Student: The target is a GCN5-related N-acetyltransferase from Exiguobacterium.

Target sequence: MIRRATLMDGKALSDLMRRIDRETKYMLYEPEERSMSTEQAEAFIERFGQAANSDIFVVDVDEQLVGYVLVVGGKPSRIRHRANLVIGLLDAYTGRGLGAGLLEAVDAFAVEAGLVRMELTVRKDNLRAIELYHKFGFNIEGTRIASLFIDGEYVDELAMSKIFTTEEI

Starting minibinder: NRFMSTPQRYFIMDIIADYAEEHGVDFEELYDAFMELFDSMDPDEQEEMLDLLANEEEFEERLEEIVEEMRR

Modelled complex:
Amino acid sequence: MIRRATLMDGKALSDLMRRIDRETKYMLYEPEERSMSTEQAEAFIERFGQAANSDIFVVDVDEQLVGYVLVVGGKPSRIRHRANLVIGLLDAYTGRGLGAGLLEAVDAFAVEAGLVRMELTVRKDNLRAIELYHKFGFNIEGTRIASLFIDGEYVDELAMSKIFTTEEI
Amino acid sequence: NRFMSTPQRYFIMDIIADYAEEHGVDFEELYDAFMELFDSMDPDEQEEMLDLLANEEEFEERLEEIVEEMRR
């Protein structure tokens, strides 16, 4: 089930982010040393859940969080029309349409919040995610060359964006 | 910087943006100063800094110290 995060999700979201970071294989430090604590996750949910252009959605399977998306809207007025996305999903739950479900929730939120532009970065070698983002209307705007160093190799990231059209006027 | 999680980085950026606007400080200068300080810390100091995210007032006290250093 895809739903908005609440303050009661703080521990589960903290644990989930830590598990997902552990799976990414590009950590220079132990995931637990870099992940948000329960208290930080609660504060994060409170802050971004109260903003008009930001929100947090989670994937709840049998009372276990297995995925999330953060919609982090711009704060200054000149960029309030855009948001950055951070999407994470446990490997065991990929390939089940859950990522698409998260993006559907994001699209509905973006339309309701009046967002014009959404941005994300994705590893160039994450072909499944790139294909999913294309399917949802994201396009590549650039390459962040050698932005990560993983297992002794430099890895590029793609900068992707989606523009939401208004049907008014 | 890749020594903090992406969610933590966005959390920090949002707090710094509010602080910068409220106190008339340039966002990019404050963010760059914060990141320079953070990157100079040892792992224990970095952990303590990130723990402040659970209490925004304590984090803002550290921002005030950074701004005072920037203005000297």
């Amino acid at each position: 089930m895809i739903r908005r995060a609440t303050l009661m999700d703080g521990k589960a979201l903290s644990d989930l982010m830590r598990r997902i970071d552990r799976e990414t294989k590009y950590m220079l430090y132990e995931p637990e040393e870099r992940s948000m604590s329960t208290e930080q996750a609660e504060a994060f949910i409170e802050r971004f859940g109260q903003a008009a252009n930001s929100d947090i959605f989670v994937v709840d399977v049998d009372e276990q969080l297995v995925g999330y998306v953060l919609v982090v809207g711009g704060k200054p007025s000149r960029i309030r029309h855009r948001a950055n996305l951070v999407i994470g999903l446990l490997d065991a739950y990929t390939g089940r349409g859950l990522g698409a479900g998260l993006l559907e929730a994001v699209d509905a939120f973006a339309v309701e919040a009046g967002l014009v532009r959404m941005e994300l970065t994705v590893r160039k070698d994450n072909l499944r995610a790139i294909e999913l983002y294309h399917k949802f209307g994201f396009n590549i705007e650039g390459t962040r060359i050698a932005s990560l160093f993983i297992d002794g190799e430099y890895v590029d990231e793609l900068a992707m964006s989606k523009i939401f059209t208004t049907e008014e006027i | 910087n890749r020594f903090m999680s992406t969610p933590q980085r966005y959390f920090i950026m949002d707090i710094i943006a509010d602080y910068a606007e409220e106190h008339g400080v340039d966002f990019e200068e404050l963010y760059d100063a914060f990141m320079e300080l953070f990157d100079s810390m040892d792992p224990d100091e970095q952990e303590e800094m990130l723990d402040l995210l659970a209490n925004e007032e304590e984090f803002e006290e550290r921002l005030e110290e950074i701004v005072e250093e920037m203005r000297r």

All structures and binding effects here are computed predictions, not laboratory measurements.

Binder Q8 hydrogen-bonds to target Q40 and the R34 backbone and rests against M36, while binder L50's backbone bonds to Q40. Is Q8→F/L50→N worth synthesizing for tighter binding?

Tutor: No, it is predicted to bind worse. N50 keeps the backbone bond and F8 lies against target R34, M36 and Q40, but binder P7 and F11 lose some packing. The rigid ring may displace its neighbors, though either mutation could be responsible.

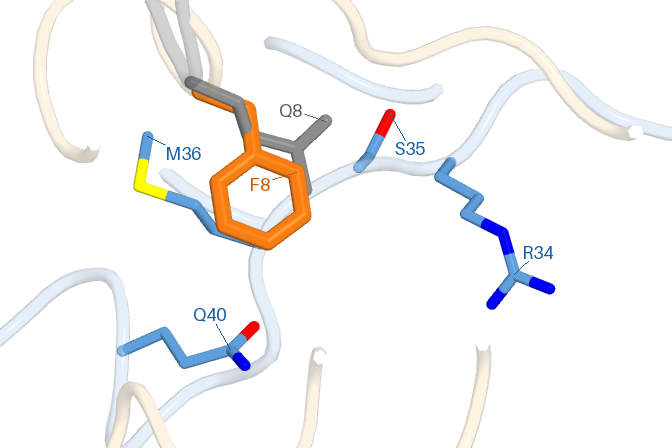
Q8→F, with the old side chain gray, the new one orange, and target R34, M36 and Q40 blue. Dashes in these pictures mark polar contacts in a single prediction; the text counts only contacts that most of the models share.

Student: Would you estimate that Q8→M alone, replacing the same hydrogen-bonding glutamine, strengthens, weakens or preserves binding?

Tutor: Strengthens, by this prediction, making it the current lead. M8 gives up the hydrogen bonds but stays against target M36, which binder F11 now also reaches. Flexible, nonpolar methionine probably suits this greasy patch.

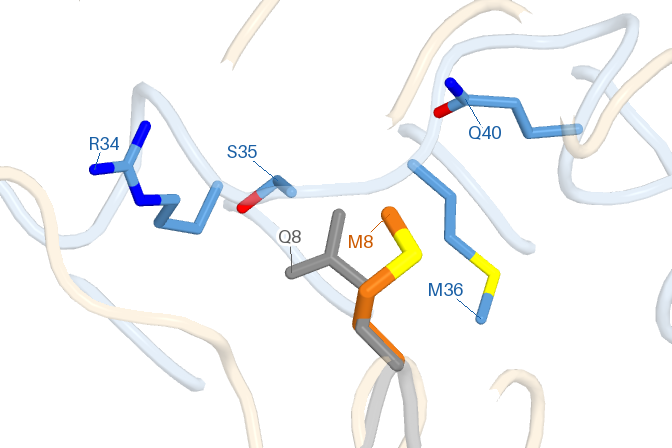
Q8→M beside target R34, M36 and Q40.

Student: Binder D14 forms salt bridges with target R47 and K75, E21 grazes K75, and L50 bonds to Q40. Does D14→E/E21→L/L50→Y bind better or worse than the current lead?

Tutor: Far worse, in the prediction. The mutant cannot be placed reliably on the target, so there are no contacts to explain the drop.

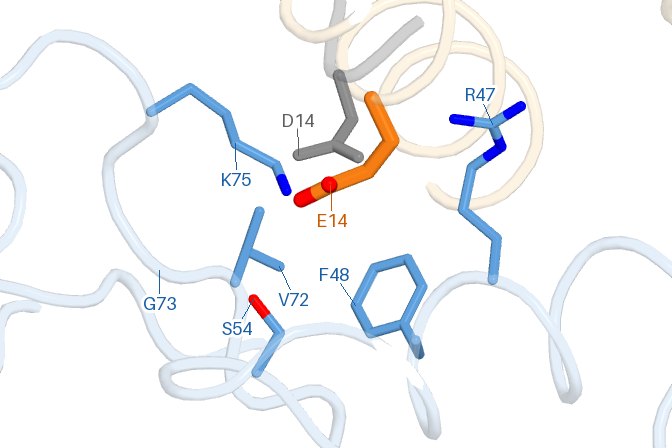
D14→E near target R47, F48 and K75.

Student: Binder R2 sits against the similarly charged target R34, and F11 nestles among target M36, A43, F44, R47 and F48. Does R2→H/F11→V make a weaker binder?

Tutor: Yes, a much weaker one is predicted. H2 makes no lasting contact, and V11 reaches only target F44 and F48. Valine probably underfills the pocket, although its effect is not isolated.

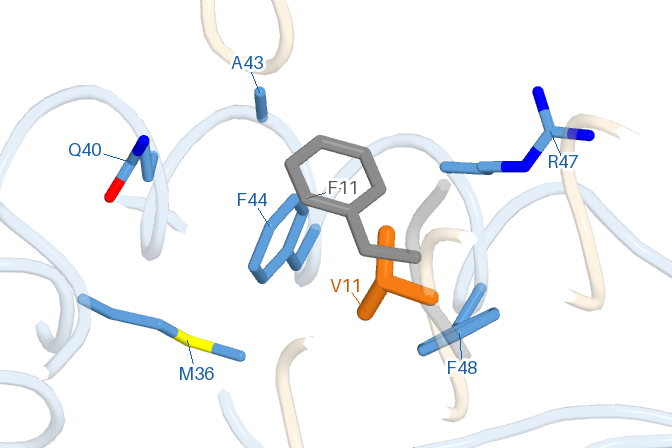
F11→V among target M36, A43, F44, R47 and F48.

Student: Is R2→H/F11→W, with a larger ring in that same pocket, worth synthesizing?

Tutor: No, expect worse binding. H2 again sits free, while W11 touches target M36, Q40, A43, F44 and F48 but not R47. Since both mutants share H2, tryptophan appears better tolerated than valine, perhaps because it fills more space.

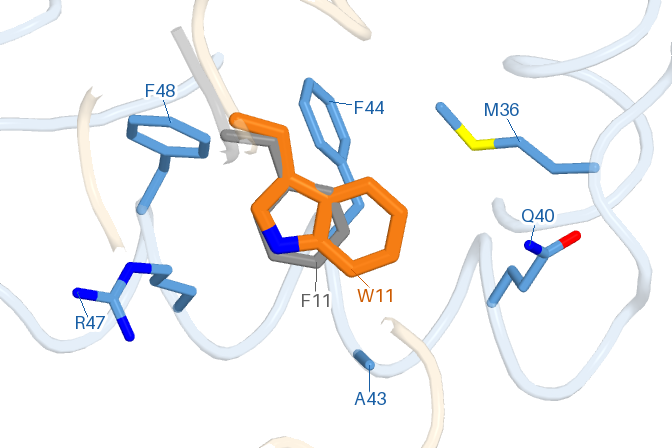
F11→W among target M36, Q40, F44 and F48.

Student: Binder Y10 lies on target V72, N84 and V86, F38 has no stable contact, and A54 meets target E39 and Q40. What is your estimate for Y10→F/F38→L/A54→M?

Tutor: It greatly weakens predicted binding. Contacts at those positions are unchanged, though binder P7 loses target F44 and F11 loses F48. The missing hydroxyl or the bulkier methionine might matter, but the contacts single out neither.

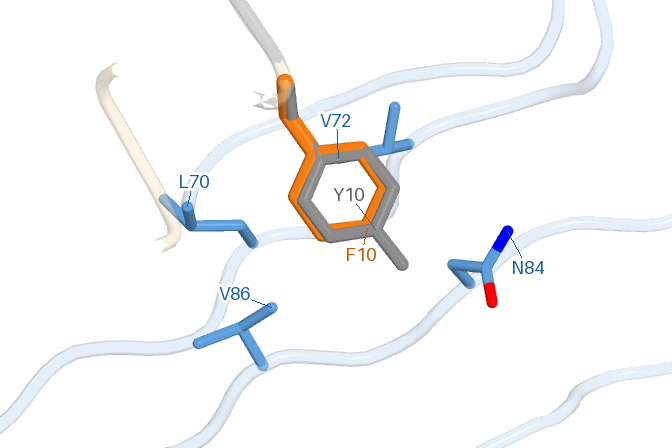
Y10→F beside target L70, V72, N84 and V86.

Student: Binder E56 pairs with target R47, Q46 brushes R34, and F38 has no partner. If I order F38→Q/Q46→W/E56→Y, should I expect better or worse binding?

Tutor: Worse; modelled binding drops. None of the new residues holds on to the target. Losing the salt bridge is a plausible cause, though the other mutations may contribute.

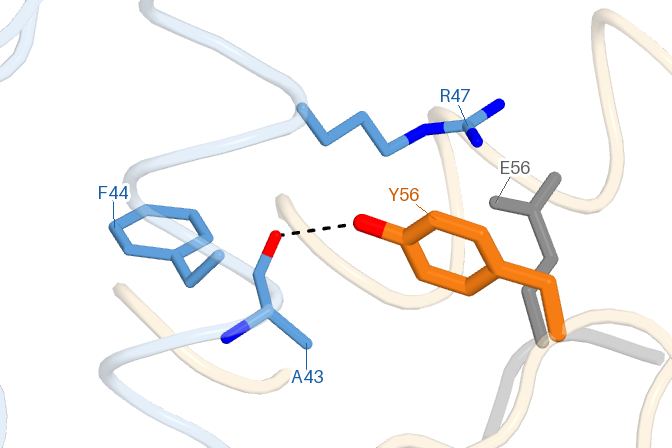
E56→Y near target A43, F44 and R47.

Student: Binder R2 adjoins target R34, F3 touches Y29 and bonds to R34 through the backbone, and binder E47 has no steady contact. Does R2→N/F3→H/E47→K weaken binding?

Tutor: It is predicted to be stronger, in fact, and becomes the current lead. N2 skims target L28 and Y29, H3 keeps the backbone bond, and K47 remains free. Relieving repulsion with target R34 may help, but the credit belongs to the set.

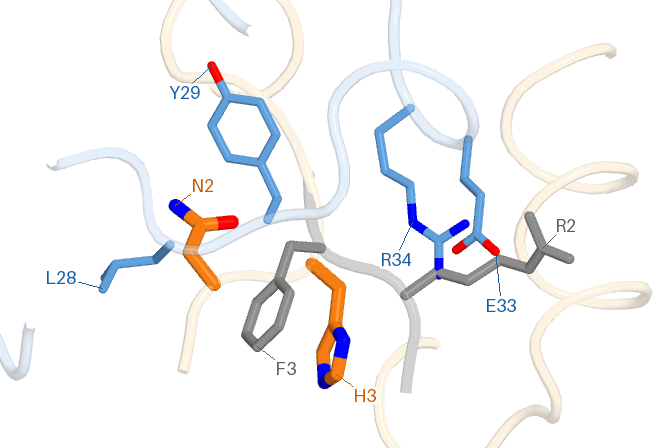
R2→N/F3→H near target L28, Y29, E33 and R34.

Student: Binder D44 makes no lasting target contact. Is D44→E worth making?

Tutor: Probably not; predicted binding looks unchanged, so the current lead stays. E44 is equally unengaged, and keeping the charge presumably disturbs little.

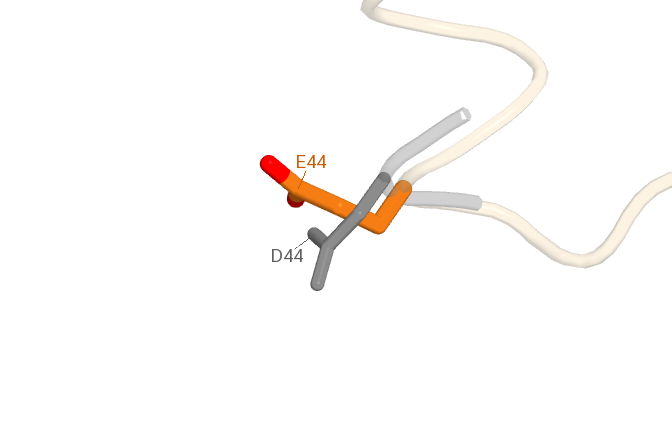
D44→E, with no target residue near enough to draw.

Student: Binder S5 lightly touches target D21 and Y29, and E56 still pairs with R47. Does S5→A/E56→D strengthen, weaken or preserve binding?

Tutor: Weakens it sharply, by this prediction. A5 grazes target D21, Y29 and R34, while D56 loses the salt bridge. Aspartate keeps the charge but may be too short, although S5→A could also cost something.

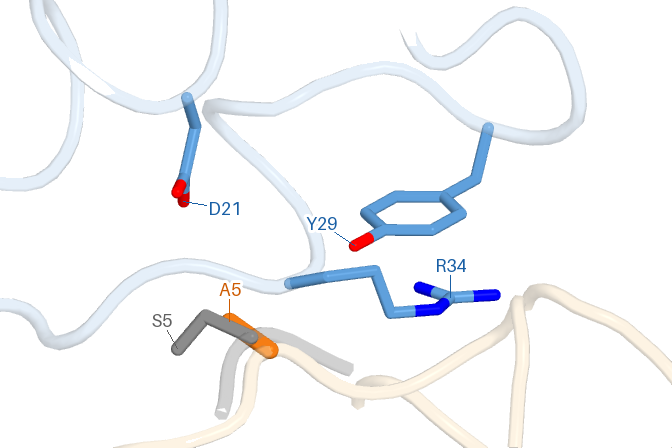
S5→A near target D21, Y29 and R34.

Student: Is E56→N alone, replacing that partner of target R47, better or worse than the current lead?

Tutor: Far worse; computed binding drops steeply. N56 has no stable contact, and packing shifts around binder P7 and F11. This single mutation suggests that glutamate's salt bridge matters greatly.

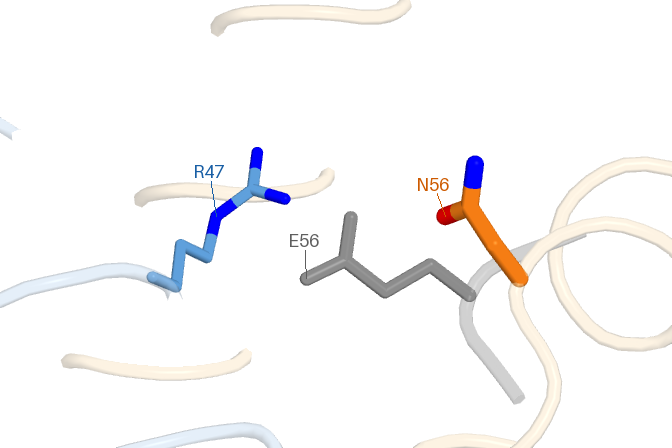
E56→N beside target R47.

Student: Binder D14 and D18 both form salt bridges with target R47 and K75, while A54 meets E39 and Q40. Would D14→H/D18→E/A54→L be a weaker binder?

Tutor: Yes, far weaker in the prediction. E18 and L54 keep their predecessors' partners. H14 still touches target R47 and F48 but forms neither salt bridge. That loss is the likeliest cause, and a new bridge from binder E21 to target R80 does not rescue the mutant.

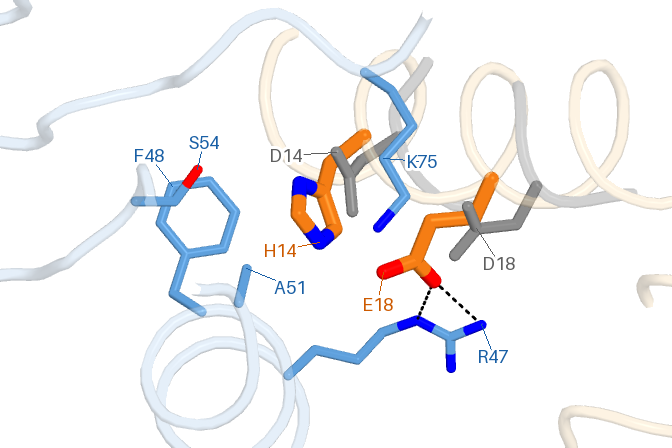
D14→H/D18→E near target R47, F48 and K75.

Student: Given binder S5's faint contact with target D21 and Y29, is S5→N worth synthesizing?

Tutor: Probably not; modelled binding is about the same, so serine stays. N5 hydrogen-bonds to target D21, and binder H3 to Y29. Such bonds may only repay the cost of taking polar groups out of water.

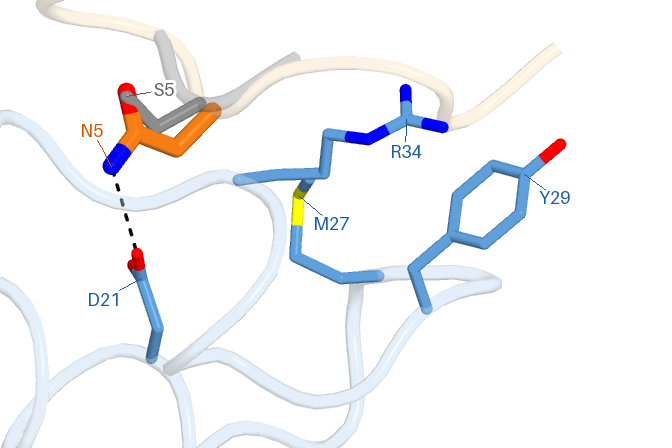
S5→N near target D21, M27, Y29 and R34.

Student: Neither F38 nor E60 of the binder steadily touches the target. What is your best estimate for F38→L/E60→Q?

Tutor: It strengthens predicted binding and becomes the current lead. L38 settles against target R34, while Q60 stays free. Binder N1 now engages target Y29 and P31, and N2 bonds to R34, although F11 loses F48. Leucine may help the binder's opening loop settle, but it also appeared in an earlier losing mutant, and E60→Q may contribute.

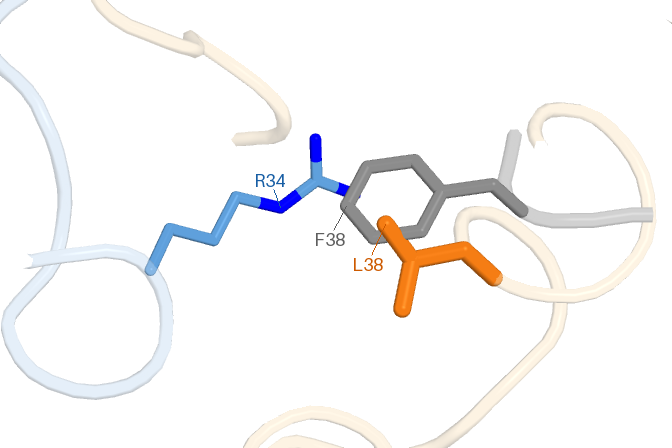
F38→L beside target R34.

Student: Binder N1 hydrogen-bonds to the backbone of target Y29 and leans on P31. Does N1→L bind better or worse?

Tutor: Worse, by the prediction. L1 loses both contacts, and binder N2 lets go of target R34. Leucine's side chain cannot hydrogen-bond, which probably loosens the loop.

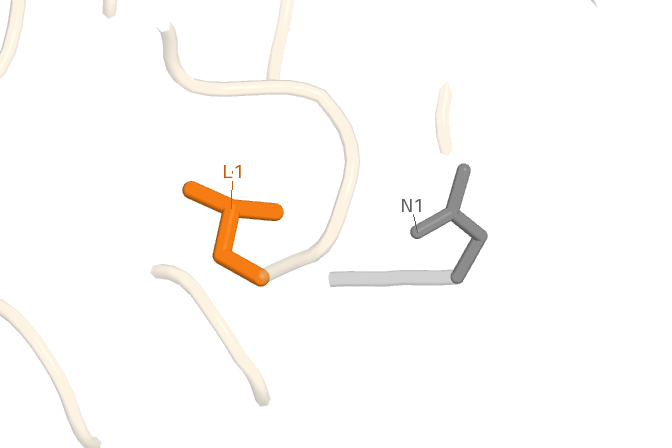
N1→L, with the old binder overlaid on the new pose and no target residue near enough to draw.

Student: Which design is best overall?

Tutor: The one carrying R2→N/F3→H/Q8→M/F38→L/E47→K/E60→Q. It is predicted to bind far better than the start, with a confidently modelled interface.

Final sequence: NNHMSTPMRYFIMDIIADYAEEHGVDFEELYDAFMELLDSMDPDEQKEMLDLLANEEEFQERLEEIVEEMRR

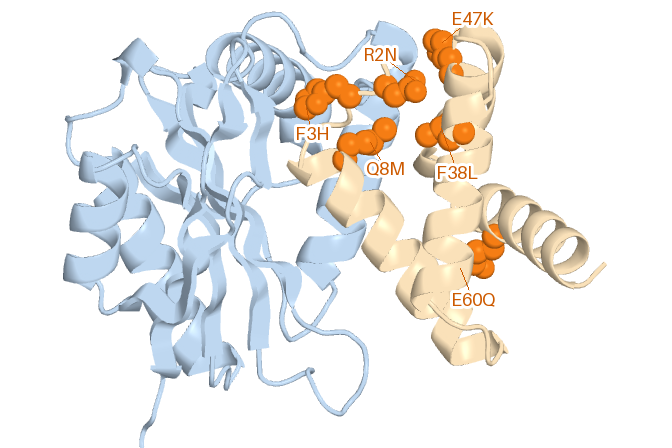
The final complex, with the target pale blue, the binder pale orange and the mutated side chains as orange spheres.

Student: What does this target want from a binder?

Tutor: The predictions favor acidic side chains facing its basic patch: binder D14 and D18 against target R47 and K75, and a full-length glutamate at 56 reaching R47. Alongside, they favor nonpolar packing, with binder P7, M8 and F11 covering the area around target M36 and F44, and Y10 on the strand residues V72, N84 and V86.

Near target Y29 to R34, they favor a polar binder loop of N1, N2 and H3, with L38 nearby, though the last three were introduced only in combination with other mutations.

They argue against shortening or neutralizing binder E56 and putting leucine at position 1. Less certainly, because the mutations came in groups, avoid replacing D14, shrinking F11, enlarging A54, or placing a ring at 8 or a positive charge at 2.